# Antibody Fv design against a HicA toxin

Target, a bacterial addiction module toxin of the HicA family: MAPRTFDRDLRDLLQAAGCRMIRQGKGSHEIWTSPAGGTSFAVPVGIASRHTANAILKQAGLKKAF

Starting Fv, numbered sequentially along each chain: VH: QVQLVESGGGVVQPGRSLRLSCAASGFTSILYEFHWVRQAPGKGLEWVAVIRMIGNKKYYTDSVKGRFTISRDNSKNTLYLQMNTLRAEDTAVYYCARYILLLNIYPDYDISVWGKGTTVTVSS VL: DIQMTQSPSSLSASVGDRVTITCRASQSIDDDLNWYQQKPGKAPKLLIYAATRLQSGVPSRFSGSGSGTDFTLTISSLQPEDFATYYCQQDDSDAWTFGGGTKVEIK

This is the structural model for those sequences.
């Protein structure tokens, strides 16, 4: 049975890699940083697509995982 | 220092089963994935299977689907490859490999760690 | 499946030569390309990851270039310990694919 969203698994990977949420963005988006990327990136709530989850991983400096 | 040690290889007849083990040292992380890669005598490298720690996702090369099962015992930090209905073309050295999903977050990290391999020979 | 076409299948070279090995993917894999060295009876050893990044402990005479579909491994001055077989491998997809290998032999 496929997961309903990638939200928890994505955030677990980001945290394991040393990324952190630094603030709440507009709407349901969170703003995160990565030690590798050096820049901030948005993480939405309700991520239904593996492609969206993998794109966020790439912004964070990680390989595809989904 | 992380080490991977494979075991369980041997000589078996076609149609039989073997279970390969890969004992990993060191800590575990959801950032890891573990692969089996094989090499037939005198041939190149062939990827066999992966298990990702996150989501417990498993993928296989087409020639082993339905016959091989990759699995992991977290309490023993051990990776397995259950090989059923073995064929002569499964004859190879089998390597286990750990791959980390990081690109450049921790410089100087070993991205890929390999065991020394275990030999499986399928022969009448 | 992503096919990896590696060339040449073998080459002969002398110590000190510049050696170039190429790898072509059947579709774009961005920079998701690794290079390995393998000596007889040994496990493969990672040399280059993310197409261009040198793995820790690998000599600087090894370099990688390319992105998308066309990739190159270069050894700027071949040393005696570099006679081995080299493989490219993509990790863009869930399933890895290796190239056919390039055997580098002493001339």

All structures and binding changes were computed, and none was confirmed by measurement.

## Mutant 1

Applied to the starting design, heavy arginine 52 to valine with heavy tyrosine 106 to valine was predicted to be highly detrimental to binding. Arg52 had rested on target Ala65, near the like-charged Arg50, while Tyr106 hydrogen-bonded to the target's Ala17 backbone. No reliable complex emerged, and neither mutation could be singled out.

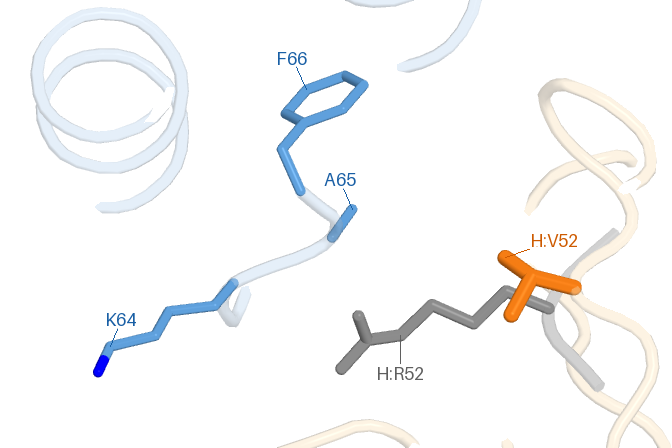
Heavy arginine 52 to valine near target Lys64, Ala65 and Phe66, with the old side chain gray, the new orange and target residues blue. Only one of the repeated predictions is pictured each time, with dashes for its possible hydrogen bonds; the text follows the consensus of the predictions, so the two can differ.

## Mutant 2

Binding was modelled for heavy tyrosine 59 to isoleucine, heavy leucine 101 to isoleucine, light aspartate 30 to lysine and light aspartate 91 to glutamate, which together hurt it badly. The pose was unresolved. Leu101 had held target Lys63 by packing and a backbone hydrogen bond, and Asp91 by a salt bridge, so even conservative changes may have disturbed that site.

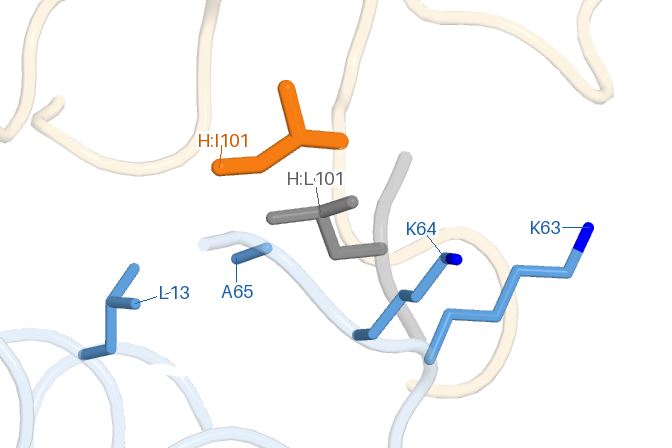
Heavy leucine 101 to isoleucine near target Leu13 and Lys63.

## Mutant 3

The binder bearing heavy glycine 55 to leucine, tyrosine 99 to phenylalanine and leucine 101 to glycine, plus light aspartate 94 to leucine, was predicted to bind far less tightly than its parent, still the starting design. Its placement was uncertain. The mutations removed a side chain lying against target Lys63 and the charge paired with target Arg50.

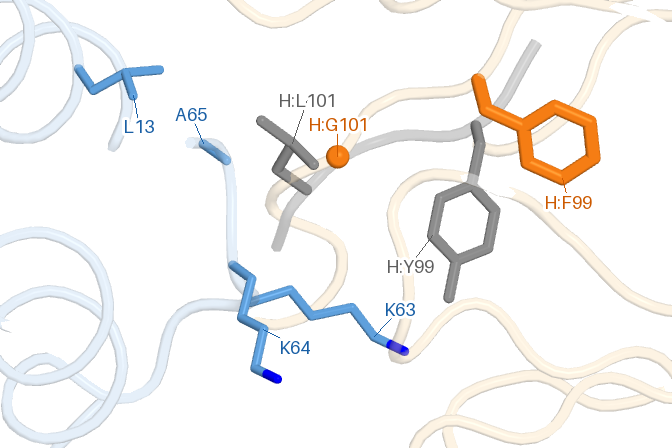
Heavy leucine 101 to glycine and tyrosine 99 to phenylalanine near target Lys63 and Lys64.

## Mutant 4

Predicted engagement by the heavy asparagine 104 to isoleucine mutant was essentially unchanged. Asn104 had grazed target Ala36 and Gly61. Isoleucine settled against Gly61 to no evident benefit and was not kept.

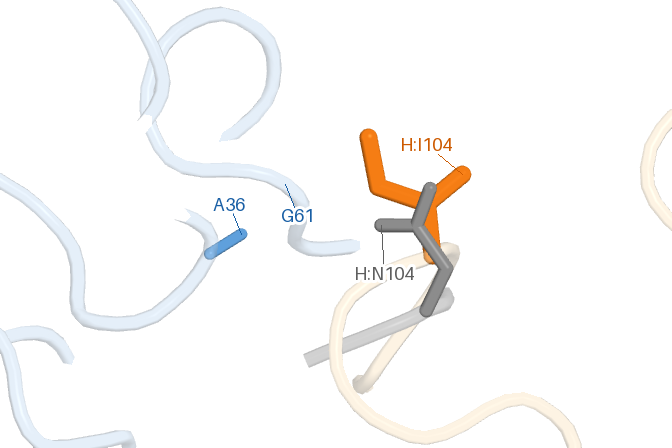
Heavy asparagine 104 to isoleucine near target Ala36 and Gly61.

## Mutant 5

Heavy leucine 102 to glutamine with heavy serine 112 to aspartate was predicted to benefit binding, and this mutant became the parent. Leu102 had lain against target Ala17 and Leu62. Glutamine kept only Ala17 but added a hydrogen bond to its backbone, while heavy Leu103 and Ile105 lost some packing. Position 112 made no stable contact before or after, though an indirect contribution remained possible.

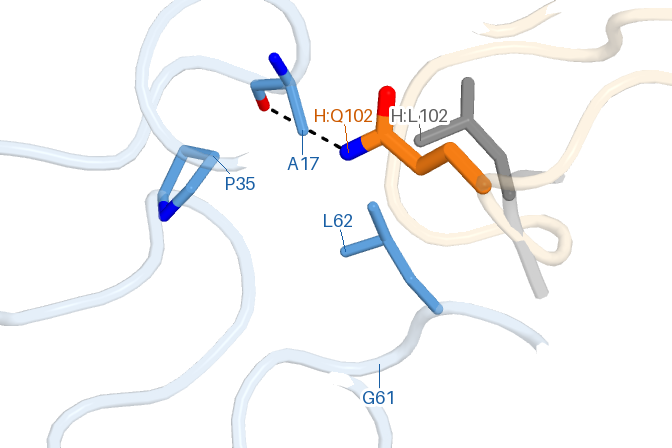
Heavy leucine 102 to glutamine near target Ala17 and Leu62.

## Mutant 6

Heavy leucine 31 to serine and light aspartate 92 to glutamate together hurt computed binding severely, leaving no dependable pose. Leu31 had covered target Ala16 and Ala17, a nonpolar patch probably ill suited to serine. Asp92 had held target Lys64 by a salt bridge and a backbone hydrogen bond, which glutamate's extra length may have upset.

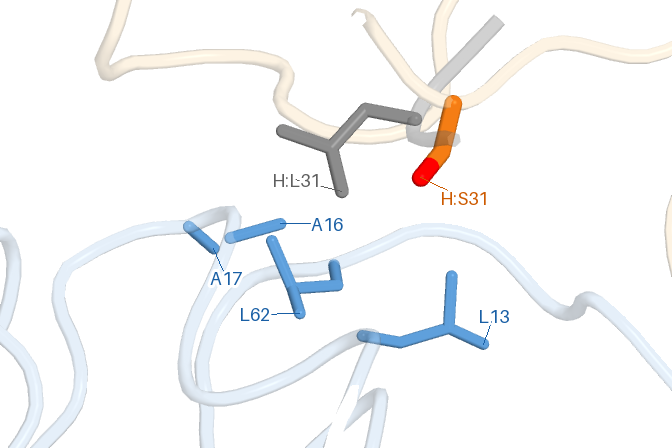
Heavy leucine 31 to serine near target Ala16 and Ala17.

## Mutant 7

The binder bearing heavy leucine 31 to phenylalanine and leucine 101 to tryptophan was predicted to bind much more weakly than the parent. Aromatic rings may have been too bulky beside the target's Ala16–Ala17 patch or Lys63 backbone, but no trustworthy complex was available to show this.

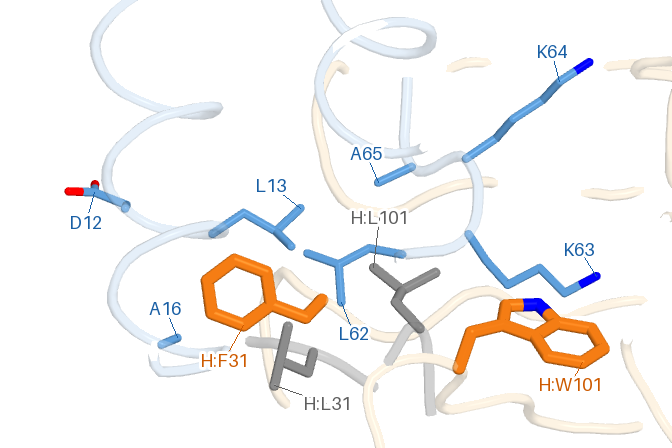
Heavy leucine 31 to phenylalanine and leucine 101 to tryptophan near target Ala16 and Lys63.

## Mutant 8

Modelled engagement by the heavy leucine 103 to isoleucine mutant stayed about level, and the parent was retained. Isoleucine preserved the backbone hydrogen bond to target Gly61 and extended packing from Lys63 to Gly61 and Leu62. Heavy Leu101 and Ile105 also gained packing, but heavy Gln102 lost its hold on target Ala17, perhaps cancelling the gain.

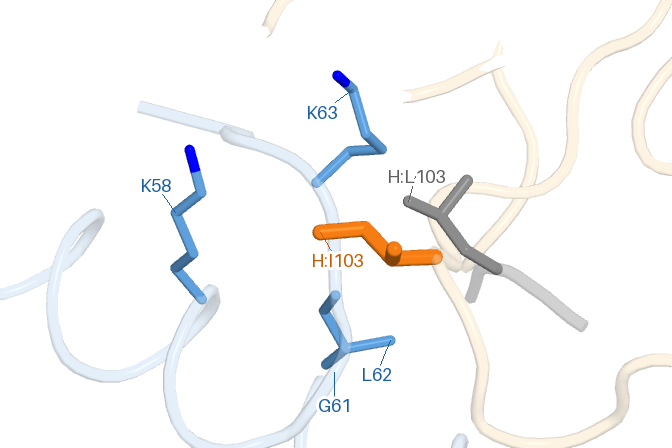
Heavy leucine 103 to isoleucine near target Gly61, Leu62 and Lys63.

## Mutant 9

Applied alone, heavy glycine 55 to asparagine was predicted to be beneficial and was carried forward. Glycine had only brushed target Asp9. Asparagine hydrogen-bonded to the target's Ala65 backbone, plausibly securing the toxin's C-terminal tail.

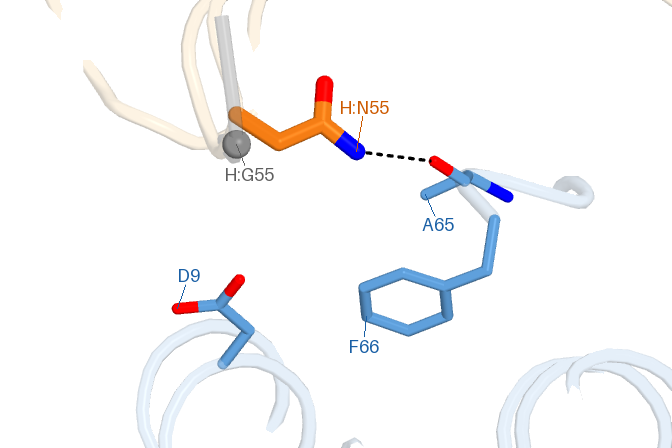
Heavy glycine 55 to asparagine near target Asp9 and Ala65.

## Mutant 10

Binding was modelled for heavy arginine 52 to lysine with light aspartate 94 to histidine, which neither helped nor hurt appreciably. Lysine still touched target Ala65 and avoided the close approach to the target's positive Arg50. Histidine traded the Arg50 salt bridge for packing on target Phe66 and a hydrogen bond to its backbone. Neither mutation was kept.

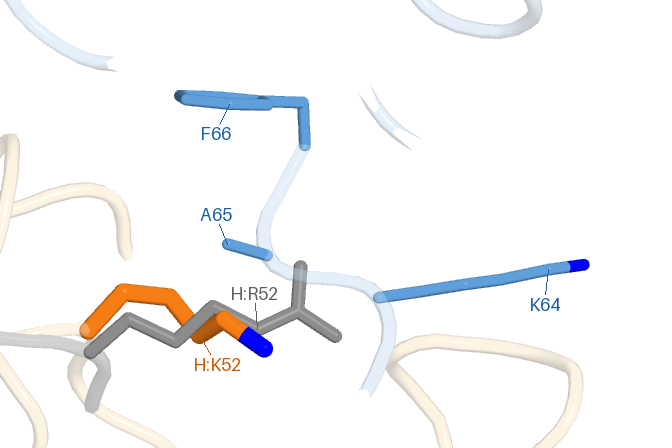
Heavy arginine 52 to lysine near target Ala65 and Phe66.

## Mutant 11

The binder bearing heavy leucine 31 to valine, arginine 52 to lysine and isoleucine 54 to phenylalanine, plus light aspartate 31 to glutamate, had far weaker predicted binding and no credible pose. Lys52 had been tolerated before. Suspicion therefore fell on reshaping heavy Leu31 and Ile54, which lined the target helix from Asp9 to Ala17, or on lengthening light Asp31, the salt-bridge partner of target Lys58.

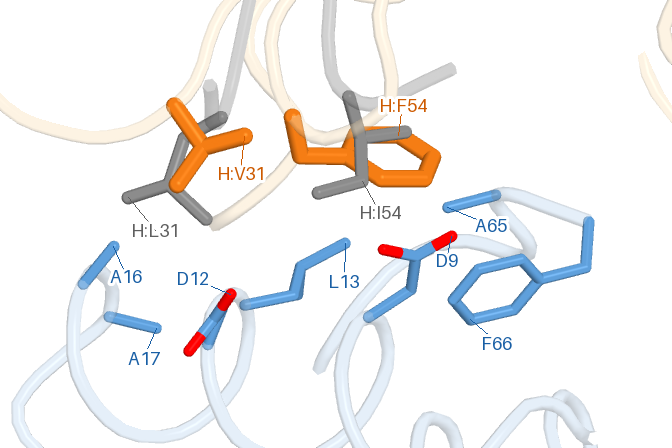
Heavy isoleucine 54 to phenylalanine and leucine 31 to valine near target Asp9, Leu13 and Ala16.

## Mutant 12

With heavy isoleucine 30 to valine, arginine 52 to lysine, glutamine 102 to leucine and aspartate 108 to glycine, predicted engagement held steady, so the parent stayed. Ile30 had touched target Asp12, Leu13 and Ala16, whereas valine reached only Leu13. Lys52 hydrogen-bonded to the target's Ala65 backbone, and Leu102 exchanged the Ala17 hydrogen bond for packing on Leu62. Position 108 had no lasting contact. Gains and losses apparently balanced.

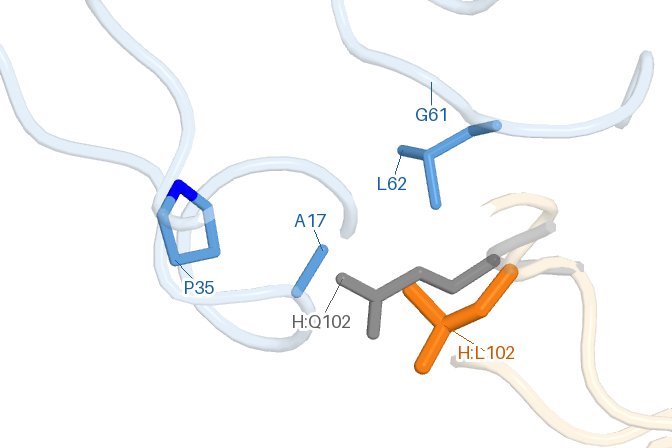
Heavy glutamine 102 to leucine near target Ala17 and Leu62.

## Mutant 13

On its own, heavy isoleucine 30 to valine was predicted to be strongly detrimental. The shorter side chain lost its packing on the target helix and only skimmed Ala16. Heavy Arg52 gained a hydrogen bond to the target's Ala65 backbone, but heavy Lys57 came near the like-charged target Arg4. Set against mutant 12, this suggested that valine's effect depended on the accompanying mutations.

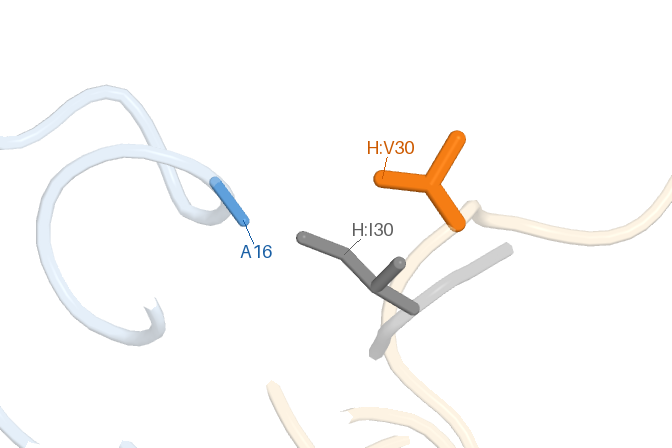
Heavy isoleucine 30 to valine near target Ala16, with the old binder laid onto the new pose.

## Mutant 14

Binding was computed for heavy isoleucine 30 to leucine, glutamate 33 to asparagine and leucine 101 to isoleucine, plus light aspartate 91 to serine, which together hurt it greatly. No convincing complex formed. Serine could not maintain the salt bridge to target Lys63, although altered packing at heavy 30 or 101 might also have been responsible.

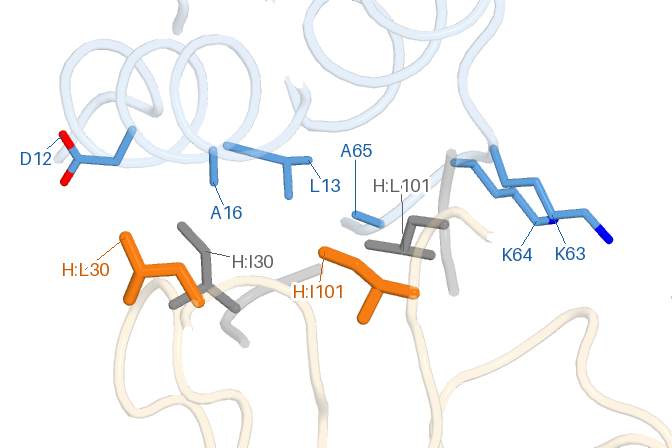
Heavy leucine 101 to isoleucine and isoleucine 30 to leucine near target Leu13 and Lys63.

## Mutant 15

The binder bearing heavy isoleucine 30 to valine, glutamine 102 to leucine, leucine 103 to isoleucine and isoleucine 111 to lysine was predicted to bind more tightly than the parent and replaced it. Val30 retained only target Leu13. Leu102 gave up the Ala17 hydrogen bond but joined Ile103 against target Leu62, and heavy Asn104 added a backbone hydrogen bond to target Gly61. Lys111 made no persistent contact. A better-seated CDR-H3 may explain the gain, but no single mutation could be credited.

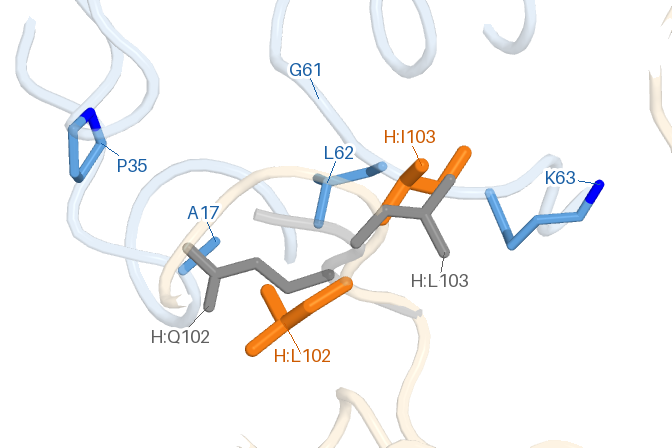
Heavy leucine 103 to isoleucine and glutamine 102 to leucine near target Ala17, Gly61 and Leu62.

## What the predictions favored

Mutant 15 was the best design, with far stronger predicted binding than the start. It differed by heavy Val30, Asn55, Ile103, Lys111 and Asp112, although the Asn55 hydrogen bond was no longer evident.

Final sequence: VH: QVQLVESGGGVVQPGRSLRLSCAASGFTSVLYEFHWVRQAPGKGLEWVAVIRMINNKKYYTDSVKGRFTISRDNSKNTLYLQMNTLRAEDTAVYYCARYILLINIYPDYDKDVWGKGTTVTVSS VL: DIQMTQSPSSLSASVGDRVTITCRASQSIDDDLNWYQQKPGKAPKLLIYAATRLQSGVPSRFSGSGSGTDFTLTISSLQPEDFATYYCQQDDSDAWTFGGGTKVEIK

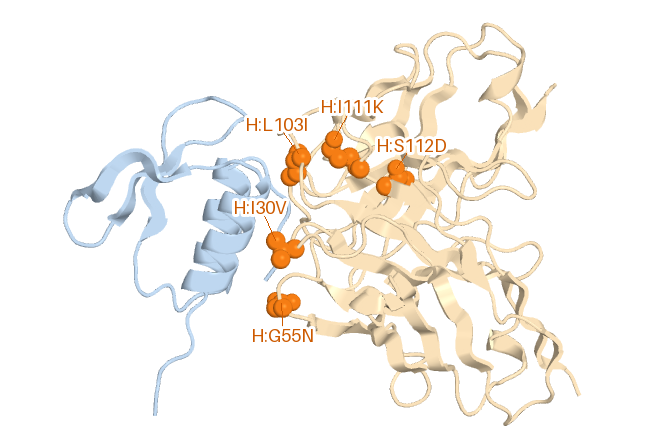
The final complex, target pale blue and binder pale orange, with side chains that differ from the start as orange spheres.

The predictions favored aliphatic side chains at heavy 30, 31 and 54 against the target's Leu13–Ala17 helix, and at heavy 101–103 and 105 around target Leu62, anchored by backbone hydrogen bonds to Gly61 and Lys63. Heavy Arg52 and Tyr106 supplied hydrogen bonds to the target's Ala65 and Ala17 backbones. Light aspartates met the target's positive charges: Asp31 at Lys58, Asp32 and Asp91 at Lys63, Asp92 at Lys64, and the apparently more replaceable Asp94 at Arg50.

The changes to avoid were shortening heavy Ile30 alone and, more tentatively, replacing heavy Leu31 or Leu101 or light Asp31, Asp91 or Asp92. Every mutant altering those leucines or aspartates had much weaker predicted binding, though each carried other mutations too.